Biochemist: What surface does this antibody Fv cover on its target, a DUF1492 domain-containing protein?

The target sequence is: MTKEELKEYTVLKDEVVQLEEQIVFWEERKTSIKSQIISDMPRAEGESKELIDILVRIEDTIKNLNKKTNKLIKKISEIEDTIESLGATERVLMRYRYIDNLKMFQIAQKMNYSERQANNIHSKALKKIA

The starting Fv is: VH: QVQLVQSGAEVKKPGSSVKVSCKASGYFFTNYDIHWVRQAPGQGLEWIGVIDPEYDRRAYNQKFKGRATITADKSTSTAYMELSSLRSEDTAVYYCARVLFPDSPLLWGLDVWGQGTLVTVSS VL: QIQLTQSPSSLSASVGDRVTITCSASSSDEQLYWYQQKPGKAPKAWIYKADFKKSGVPSRFSGSGSGTDYTLTISSLQPEDFATYYCQQSSLNSSTFGGGTKVEIK

This is the structural model for those sequences.
Amino acid sequence: MTKEELKEYTVLKDEVVQLEEQIVFWEERKTSIKSQIISDMPRAEGESKELIDILVRIEDTIKNLNKKTNKLIKKISEIEDTIESLGATERVLMRYRYIDNLKMFQIAQKMNYSERQANNIHSKALKKIA
Amino acid sequence: QVQLVQSGAEVKKPGSSVKVSCKASGYFFTNYDIHWVRQAPGQGLEWIGVIDPEYDRRAYNQKFKGRATITADKSTSTAYMELSSLRSEDTAVYYCARVLFPDSPLLWGLDVWGQGTLVTVSS
Amino acid sequence: QIQLTQSPSSLSASVGDRVTITCSASSSDEQLYWYQQKPGKAPKAWIYKADFKKSGVPSRFSGSGSGTDYTLTISSLQPEDFATYYCQQSSLNSSTFGGGTKVEIK
Repeated sequence: MTKEELKEYTVLKDEVVQLEEQIVFWEERKTSIKSQIISDMPRAEGESKELIDILVRIEDTIKNLNKKTNKLIKKISEIEDTIESLGATERVLMRYRYIDNLKMFQIAQKMNYSERQANNIHSKALKKIA
Repeated sequence: QVQLVQSGAEVKKPGSSVKVSCKASGYFFTNYDIHWVRQAPGQGLEWIGVIDPEYDRRAYNQKFKGRATITADKSTSTAYMELSSLRSEDTAVYYCARVLFPDSPLLWGLDVWGQGTLVTVSS
Repeated sequence: QIQLTQSPSSLSASVGDRVTITCSASSSDEQLYWYQQKPGKAPKAWIYKADFKKSGVPSRFSGSGSGTDYTLTISSLQPEDFATYYCQQSSLNSSTFGGGTKVEIK
């Protein structure tokens, strides 16, 4: 598995999180419009169209989320299978880097290594799985 | 090496409270939700609630709302579940569990489980 | 608000049998998970949505389904497969487990 293939997980995860945030946003917007239905204020025709548009947006976003989630599950399984052959220290570091998306200085701190030591472990792990 | 280690078994009297701890290691604690699940003897799994340690966001099963309190301490990478007003029906093994994906508000598959904490409520 | 109806609640089977366990949701959700639990042990994540087995799960296990109806199939039951299996589904604010299916030796 190449470094580029490992990074695909991060891109997919970021896309999944963005879609999830869109669902939360549109669900809150939907709730706000329903609260206005109880108000004494006049309803404009545009509010009914906006609710319909929100419901369609939520449905479409859920469909896209499901497609991305299926790809994400495949990718994390591939990463876990690939790193299983590594030594214990290398596995922990590779999970921090490519699954938890930590920067190398953060990983060094968490594992009580210098950045140089962490970078060496990282390079060795990449060579073993290439 | 992703690991959740829970506090030891407890025996409690009815009407008292229990607080179970769950110490995490091997991953970045604040990026992952922690769930609490219990299992009474011979019974199925029952979801209690969840905490997002980064933002201190919590959700609870309605059955436990008002009795259960889930907290997290980022500095020690430890989650806690406290259950008050204990009854004999609360006798169960209590588990903490981490979600599969970091930073995902909607993907709650439970990947890593603690060893469980037996809480016995008897007079 | 999700309710999961898992069936059967128990079954007796012999080594080599095909076993099918069902999980039906009260509403359409896309994220269903399966867990295996042996007596005295914590549950283990077993199958992720879209039929993805966790690493180390034998090929005889498969998951399928979408919407409200899901199945877990063991194509040829082995001695180590005698356990209780749970499904789980989540909504925005809650998570629910199925009642479990205990698979026992006949």

Structural biologist: A mostly helical surface that mixes hydrophobic and charged side chains. All structures and binding changes here come from a model's predictions, not from measurements. H: and L: mark the antibody's heavy and light chains, target residues have no prefix, and numbering runs sequentially along each chain.

Biochemist: What happens with arginine in place of H:Asn31 and leucine in place of H:Pro105?

Structural biologist: H:Asn31 in CDR-H1 grazes Asp100, and H:Pro105 in CDR-H3 rests on Glu20. The pair is expected to help greatly, and this design becomes the parent sequence for further mutations. The arginine only brushes Asp100 and Leu102, while the leucine lies against Glu20 and Glu21. The backbones of H:Leu105 and H:Leu106 now hydrogen-bond to Glu20, and L:Gln31 bonds to Asn66. Proline lacks a backbone NH, so replacing it may let the loop engage the carboxylate, though neither mutation can be credited alone.

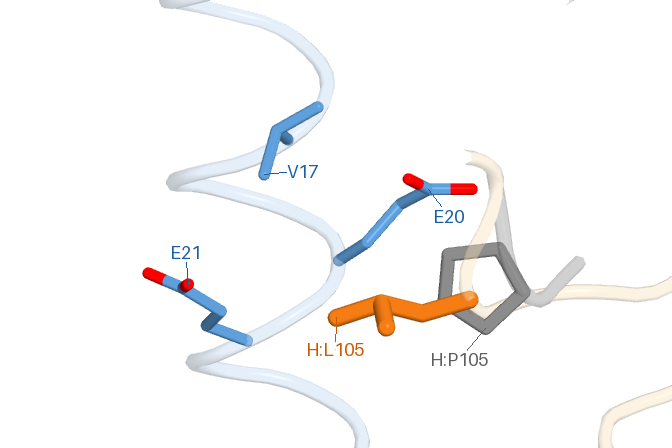
Leucine in place of H:Pro105 near Val17, Glu20 and Glu21, with the old side chain gray, the new one orange and target residues blue. Each close-up shows one of several predicted models, with close polar atoms joined by dashes; the text follows the consensus of the predictions, so the two can differ.

Biochemist: And isoleucine in place of H:Phe28, with leucine in place of H:Arg31?

Structural biologist: H:Phe28 in CDR-H1 sits against Asp100, Leu102 and Lys110, with a backbone hydrogen bond to Asp100; H:Arg31 makes its light contacts nearby. This design is predicted to be severely damaging. No reliable bound arrangement emerges, so losing the broad aromatic surface is only one possible cause, and either mutation could be responsible.

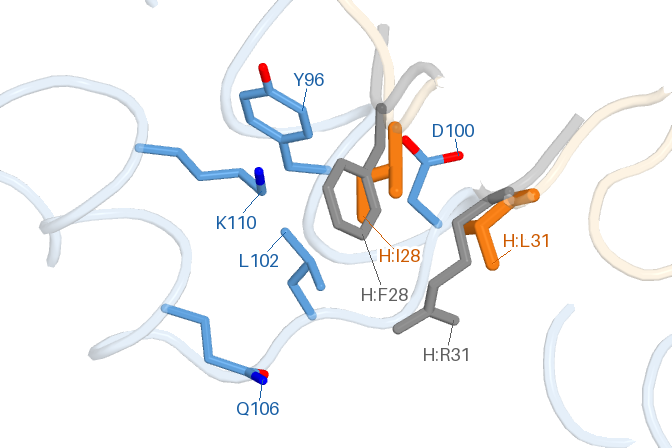
Isoleucine in place of H:Phe28 and leucine in place of H:Arg31, near Asp100, Leu102 and Lys110.

Biochemist: What about proline in place of H:Phe101?

Structural biologist: That CDR-H3 ring nestles among Tyr9, Leu72, Ile73 and Ile76. The mutation is computed to be highly unfavorable, and the antibody's placement becomes uncertain. Proline probably cannot fill this hydrophobic patch and may also distort the loop.

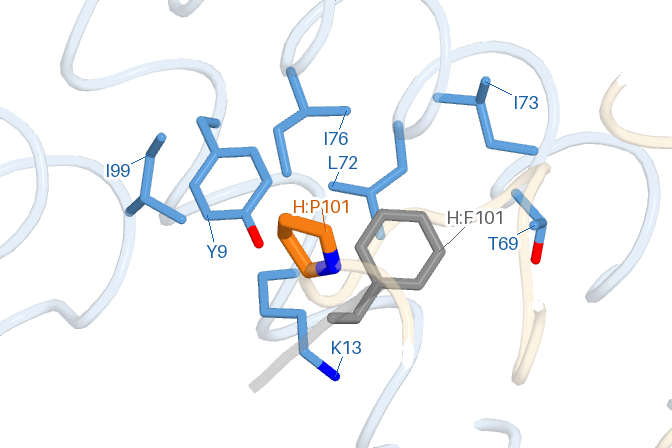
Proline in place of H:Phe101, laid onto the parent's pose near Tyr9, Leu72, Ile73 and Ile76.

Biochemist: Suppose we have asparagine in place of H:Tyr32 and lysine in place of L:Leu92?

Structural biologist: H:Tyr32 in CDR-H1 leans on Asp100 and hydrogen-bonds to it, while L:Leu92 in CDR-L3 touches Glu27. Together the mutations are expected to hurt badly, leaving no trustworthy complex to inspect. Asparagine may be too short to reach Asp100, but its effect cannot be separated from the lysine's.

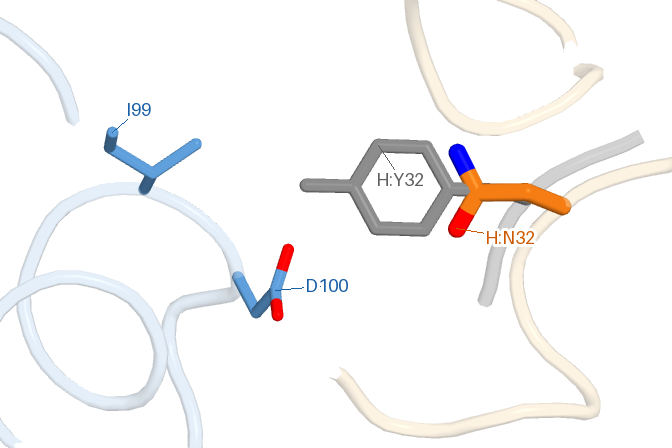
Asparagine in place of H:Tyr32, beside Ile99 and Asp100.

Biochemist: How does glutamine in place of L:Lys49 fare?

Structural biologist: This CDR-L2 lysine hydrogen-bonds to Asn66 and lies along Thr69 and Ile73. Glutamine is predicted to be tolerated, without gain, so the parent sequence stays. Only the Thr69 contact remains, suggesting that the lysine's other contacts contribute little.

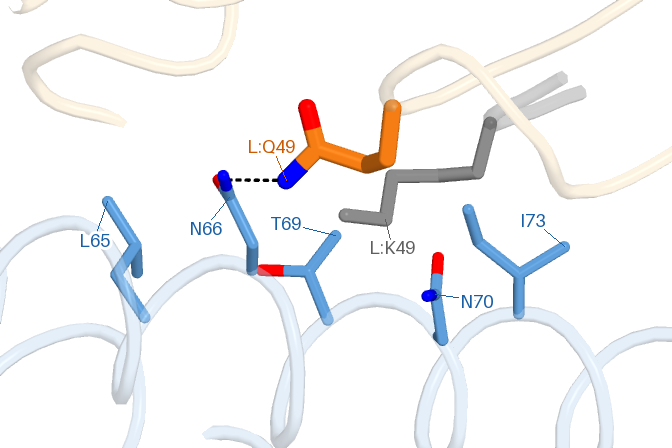
Glutamine in place of L:Lys49, near Asn66, Thr69 and Ile73.

Biochemist: And leucine in place of H:Trp108?

Structural biologist: The tryptophan, in CDR-H3, has no consistent target contact. Replacing it is computed to be unfavorable. Leucine has none either, and H:Arg31 gains a hydrogen bond to the Asp100 backbone, so contacts do not explain the loss. Perhaps the large ring supports the loop's shape.

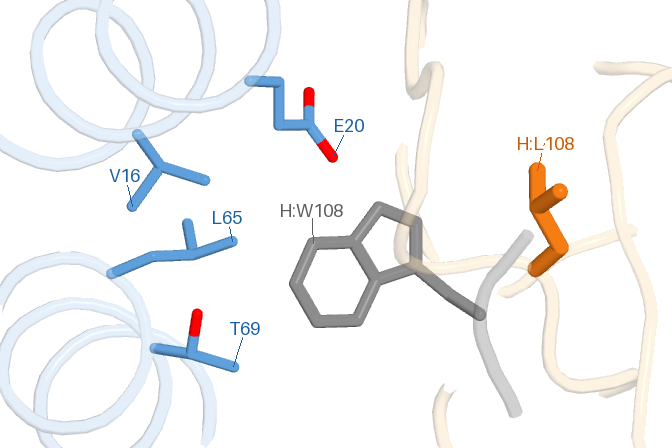
Leucine in place of H:Trp108, with Val16, Glu20, Leu65 and Thr69.

Biochemist: What of isoleucine in place of L:Tyr48, plus glutamine in place of L:Phe52?

Structural biologist: The framework tyrosine and the CDR-L2 phenylalanine both cover Ile73, and the latter also meets Lys74. The prediction is that this design is damaging. Both new residues still reach Ile73, but the Lys74 contact goes, and H:Phe101 loses touch with Tyr9. Aromatic rings may seat this helix better, though which one matters is unresolved.

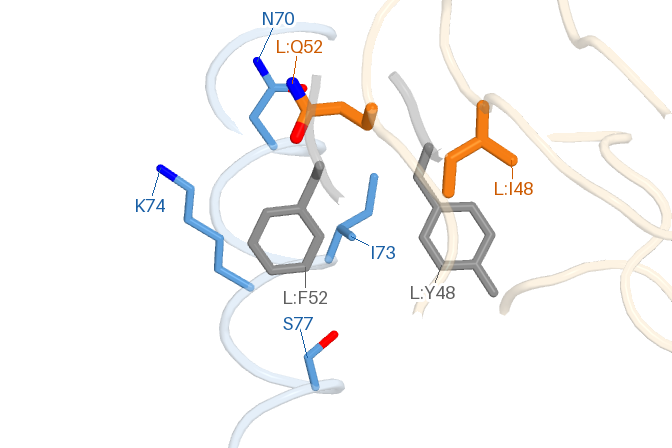
Isoleucine in place of L:Tyr48 and glutamine in place of L:Phe52, near Ile73 and Lys74.

Biochemist: What does arginine in place of H:Tyr55 do?

Structural biologist: This CDR-H2 tyrosine makes no lasting contact with the target. Arginine is predicted to be advantageous and joins the parent sequence. It has no steady partner either, but H:Arg31 gains a hydrogen bond to the Asp100 backbone. That bond also appears with leucine in place of H:Trp108, so it is an incomplete explanation; the benefit seems indirect.

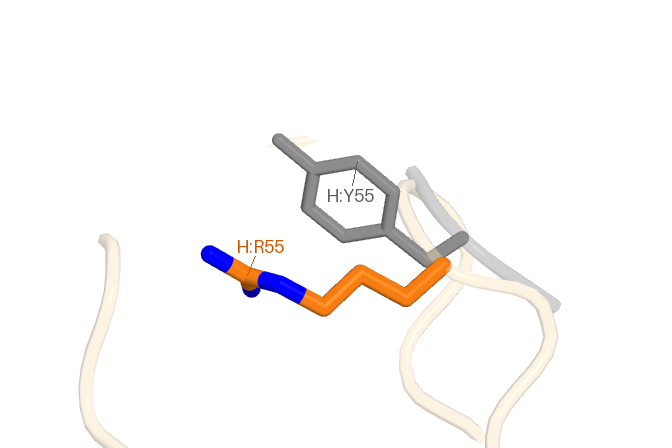
Arginine in place of H:Tyr55, with no target residue close enough to draw.

Biochemist: And aspartate in place of H:Thr30?

Structural biologist: The threonine, in CDR-H1, also lacks a stable target contact. Aspartate is computed to be favorable and is carried forward. It stays off the target, while H:Arg31 adds a hydrogen bond to the Asn101 backbone. The aspartate may help orient its neighbor.

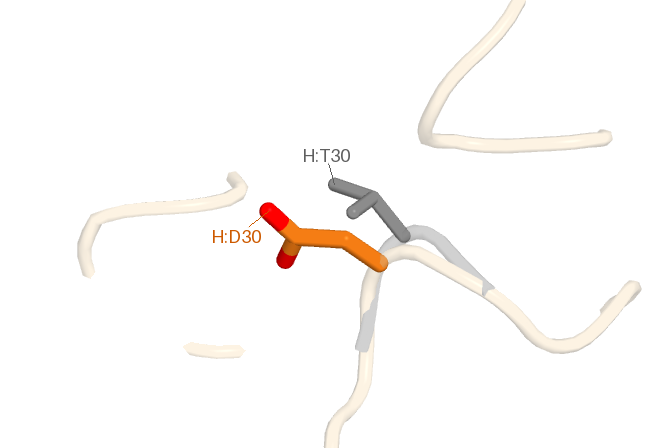
Aspartate in place of H:Thr30, with no target residue near enough to show.

Biochemist: How about phenylalanine in place of H:Asp103?

Structural biologist: In the parent sequence, this CDR-H3 aspartate skims Lys13, Val17 and Glu20. The mutation is expected to hurt. Phenylalanine skims the same residues, but Glu20 loses its hydrogen bonds with H:Ser104 and the backbones of H:Leu106 and H:Leu107. H:Trp108 now bonds to Glu20 and rests on it and Thr69. The bulky ring probably rearranges the loop, and the new contacts seem not to compensate.

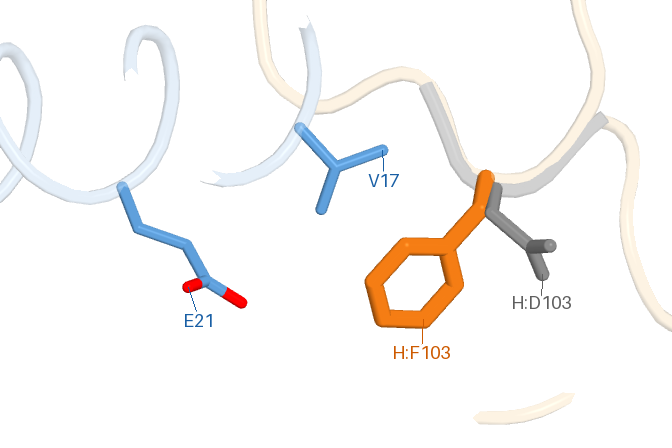
Phenylalanine in place of H:Asp103, near Val17 and Glu21.

Biochemist: And lysine in place of H:Leu107?

Structural biologist: This CDR-H3 leucine presses against Thr69 while its backbone bonds to Glu20. Lysine is predicted to be damaging. It keeps neither contact, although H:Trp108 picks up Glu20 and Thr69, and L:Lys49 bonds to Asn70. A charged side chain likely resists the leucine's snug position and pulls the backbone away.

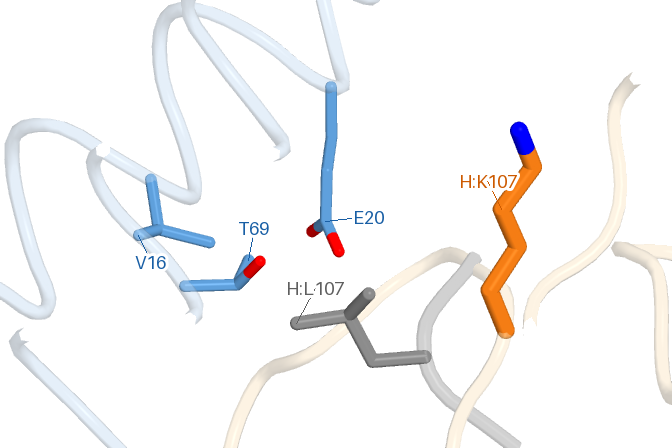
Lysine in place of H:Leu107, with Val16, Glu20 and Thr69.

Biochemist: What follows from tyrosine in place of L:Phe52?

Structural biologist: In the current parent sequence, that ring lies on Asn70 and Ile73. The change is computed to be neutral and is not kept. Tyrosine meets Ile73 and Lys74, and L:Lys49 settles against Asn66. Either ring apparently covers Ile73 adequately.

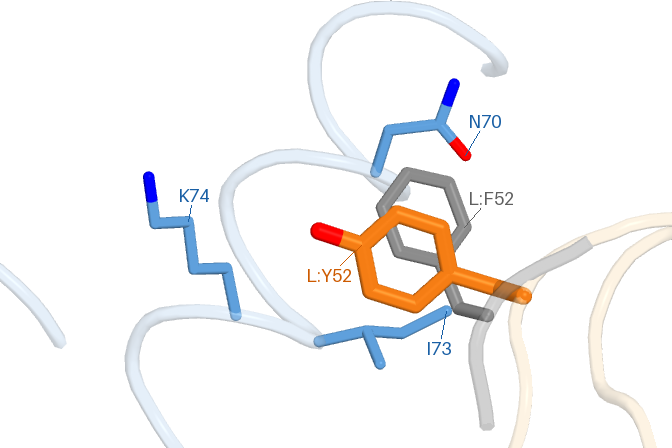
Tyrosine in place of L:Phe52, beside Asn70, Ile73 and Lys74.

Biochemist: And proline in place of H:Leu105, with aspartate in place of L:Ser91?

Structural biologist: H:Leu105 touches Glu20 and Glu21 and bonds to Glu20 through its backbone; L:Ser91 in CDR-L3 has no regular target partner. This combination is expected to hurt. Proline still touches Glu20 but loses the bond and the Glu21 contact, while the aspartate finds no partner. That fits a role for the backbone NH, although the added charge could also contribute.

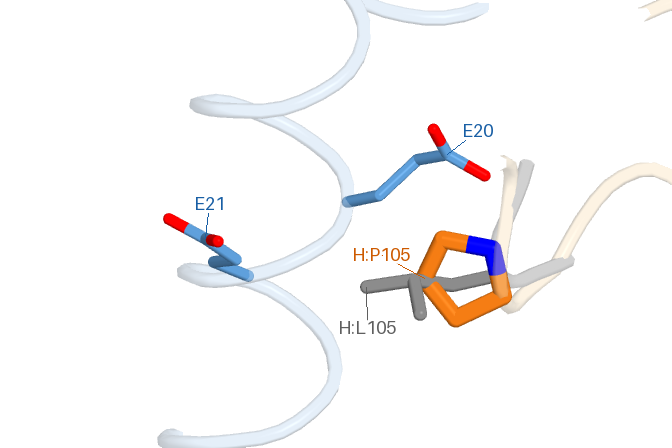
Proline in place of H:Leu105, beside Glu20 and Glu21.

Biochemist: What about tryptophan in place of H:Tyr27?

Structural biologist: This CDR-H1 tyrosine only brushes Tyr96 and Asp100. Tryptophan is expected to make little difference, so the parent sequence stands. Its contacts are equally faint, which suggests a peripheral position. L:Glu30 gains packing and a hydrogen bond with Asn66, without evident benefit.

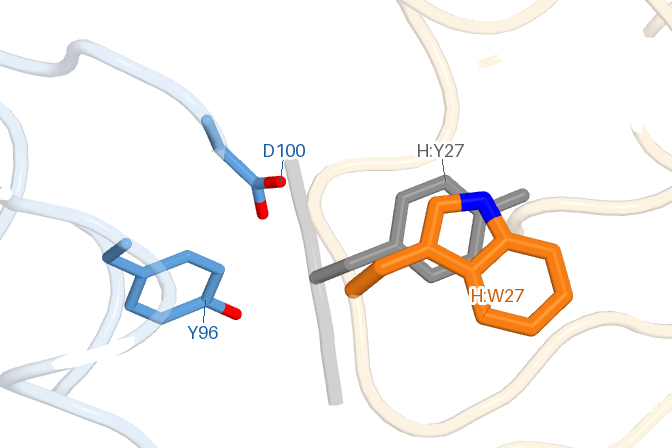
Tryptophan in place of H:Tyr27, near Tyr96 and Asp100.

Biochemist: And arginine in place of H:Tyr32?

Structural biologist: The tyrosine still rests on Asp100 and hydrogen-bonds to it. Arginine is predicted to be tolerated, but is not carried forward. It forms a salt bridge with Asp100, H:Pro102 reaches Ile99, and H:Leu107 packs against Glu20. However, H:Arg31 loses its bonds to the Asp100 and Asn101 backbones, so gains and losses may cancel.

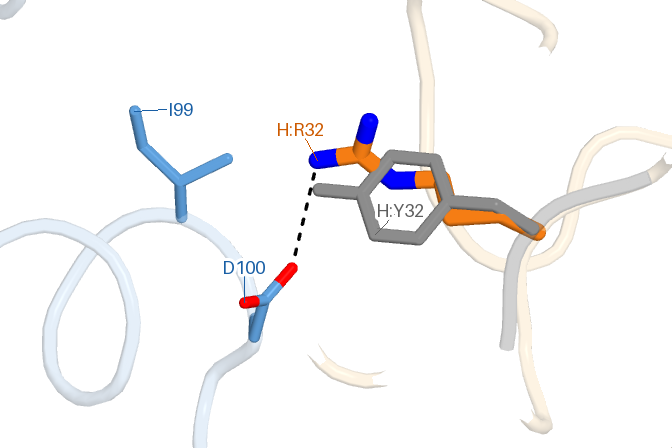
Arginine in place of H:Tyr32, beside Ile99 and Asp100.

Biochemist: Which design comes out best overall?

Structural biologist: The one with aspartate in place of H:Thr30, arginine in place of H:Asn31, arginine in place of H:Tyr55 and leucine in place of H:Pro105. It is computed to be far more favorable than the start, with a confidently predicted interface.

Its sequence is: VH: QVQLVQSGAEVKKPGSSVKVSCKASGYFFDRYDIHWVRQAPGQGLEWIGVIDPERDRRAYNQKFKGRATITADKSTSTAYMELSSLRSEDTAVYYCARVLFPDSLLLWGLDVWGQGTLVTVSS VL: QIQLTQSPSSLSASVGDRVTITCSASSSDEQLYWYQQKPGKAPKAWIYKADFKKSGVPSRFSGSGSGTDYTLTISSLQPEDFATYYCQQSSLNSSTFGGGTKVEIK

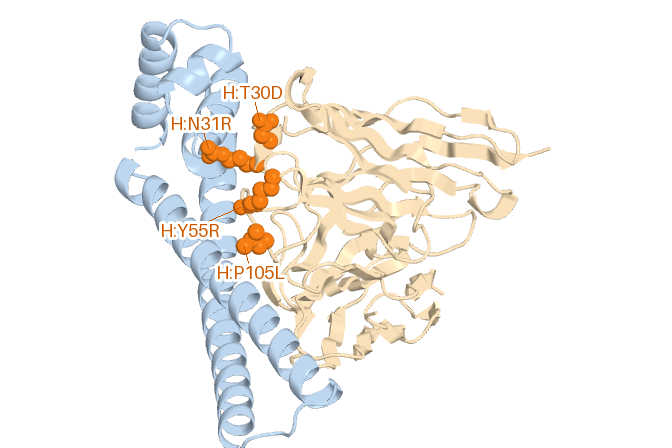
The whole final complex, with the target pale blue, the binder pale orange and side chains that differ from the start as orange spheres.

Biochemist: So what does this target want from a binder?

Structural biologist: The predictions favor a CDR-H3 that sets a large hydrophobic ring, H:Phe101, among Tyr9, Leu72, Ile73 and Ile76, and surrounds Glu20 with hydrogen bonds from H:Ser104 and the backbone of H:Leu105 through H:Leu107. Around Asp100, they favor long hydrogen-bond donors: H:Arg31, and tyrosine or arginine at H:32. Aromatics at H:28, against Leu102 and Lys110, and at L:48 and L:52, over Ile73, look worth keeping, though that evidence comes from paired mutations, as it does for H:31 and H:105. Away from direct contact, H:Asp30, H:Arg55 and H:Trp108 are preferred.

The predictions argue against proline at H:101 and probably H:105, a bulky ring at H:103, and lysine at H:107. Above all, they favor preserving the loop shape that meets both the hydrophobic patch and Glu20.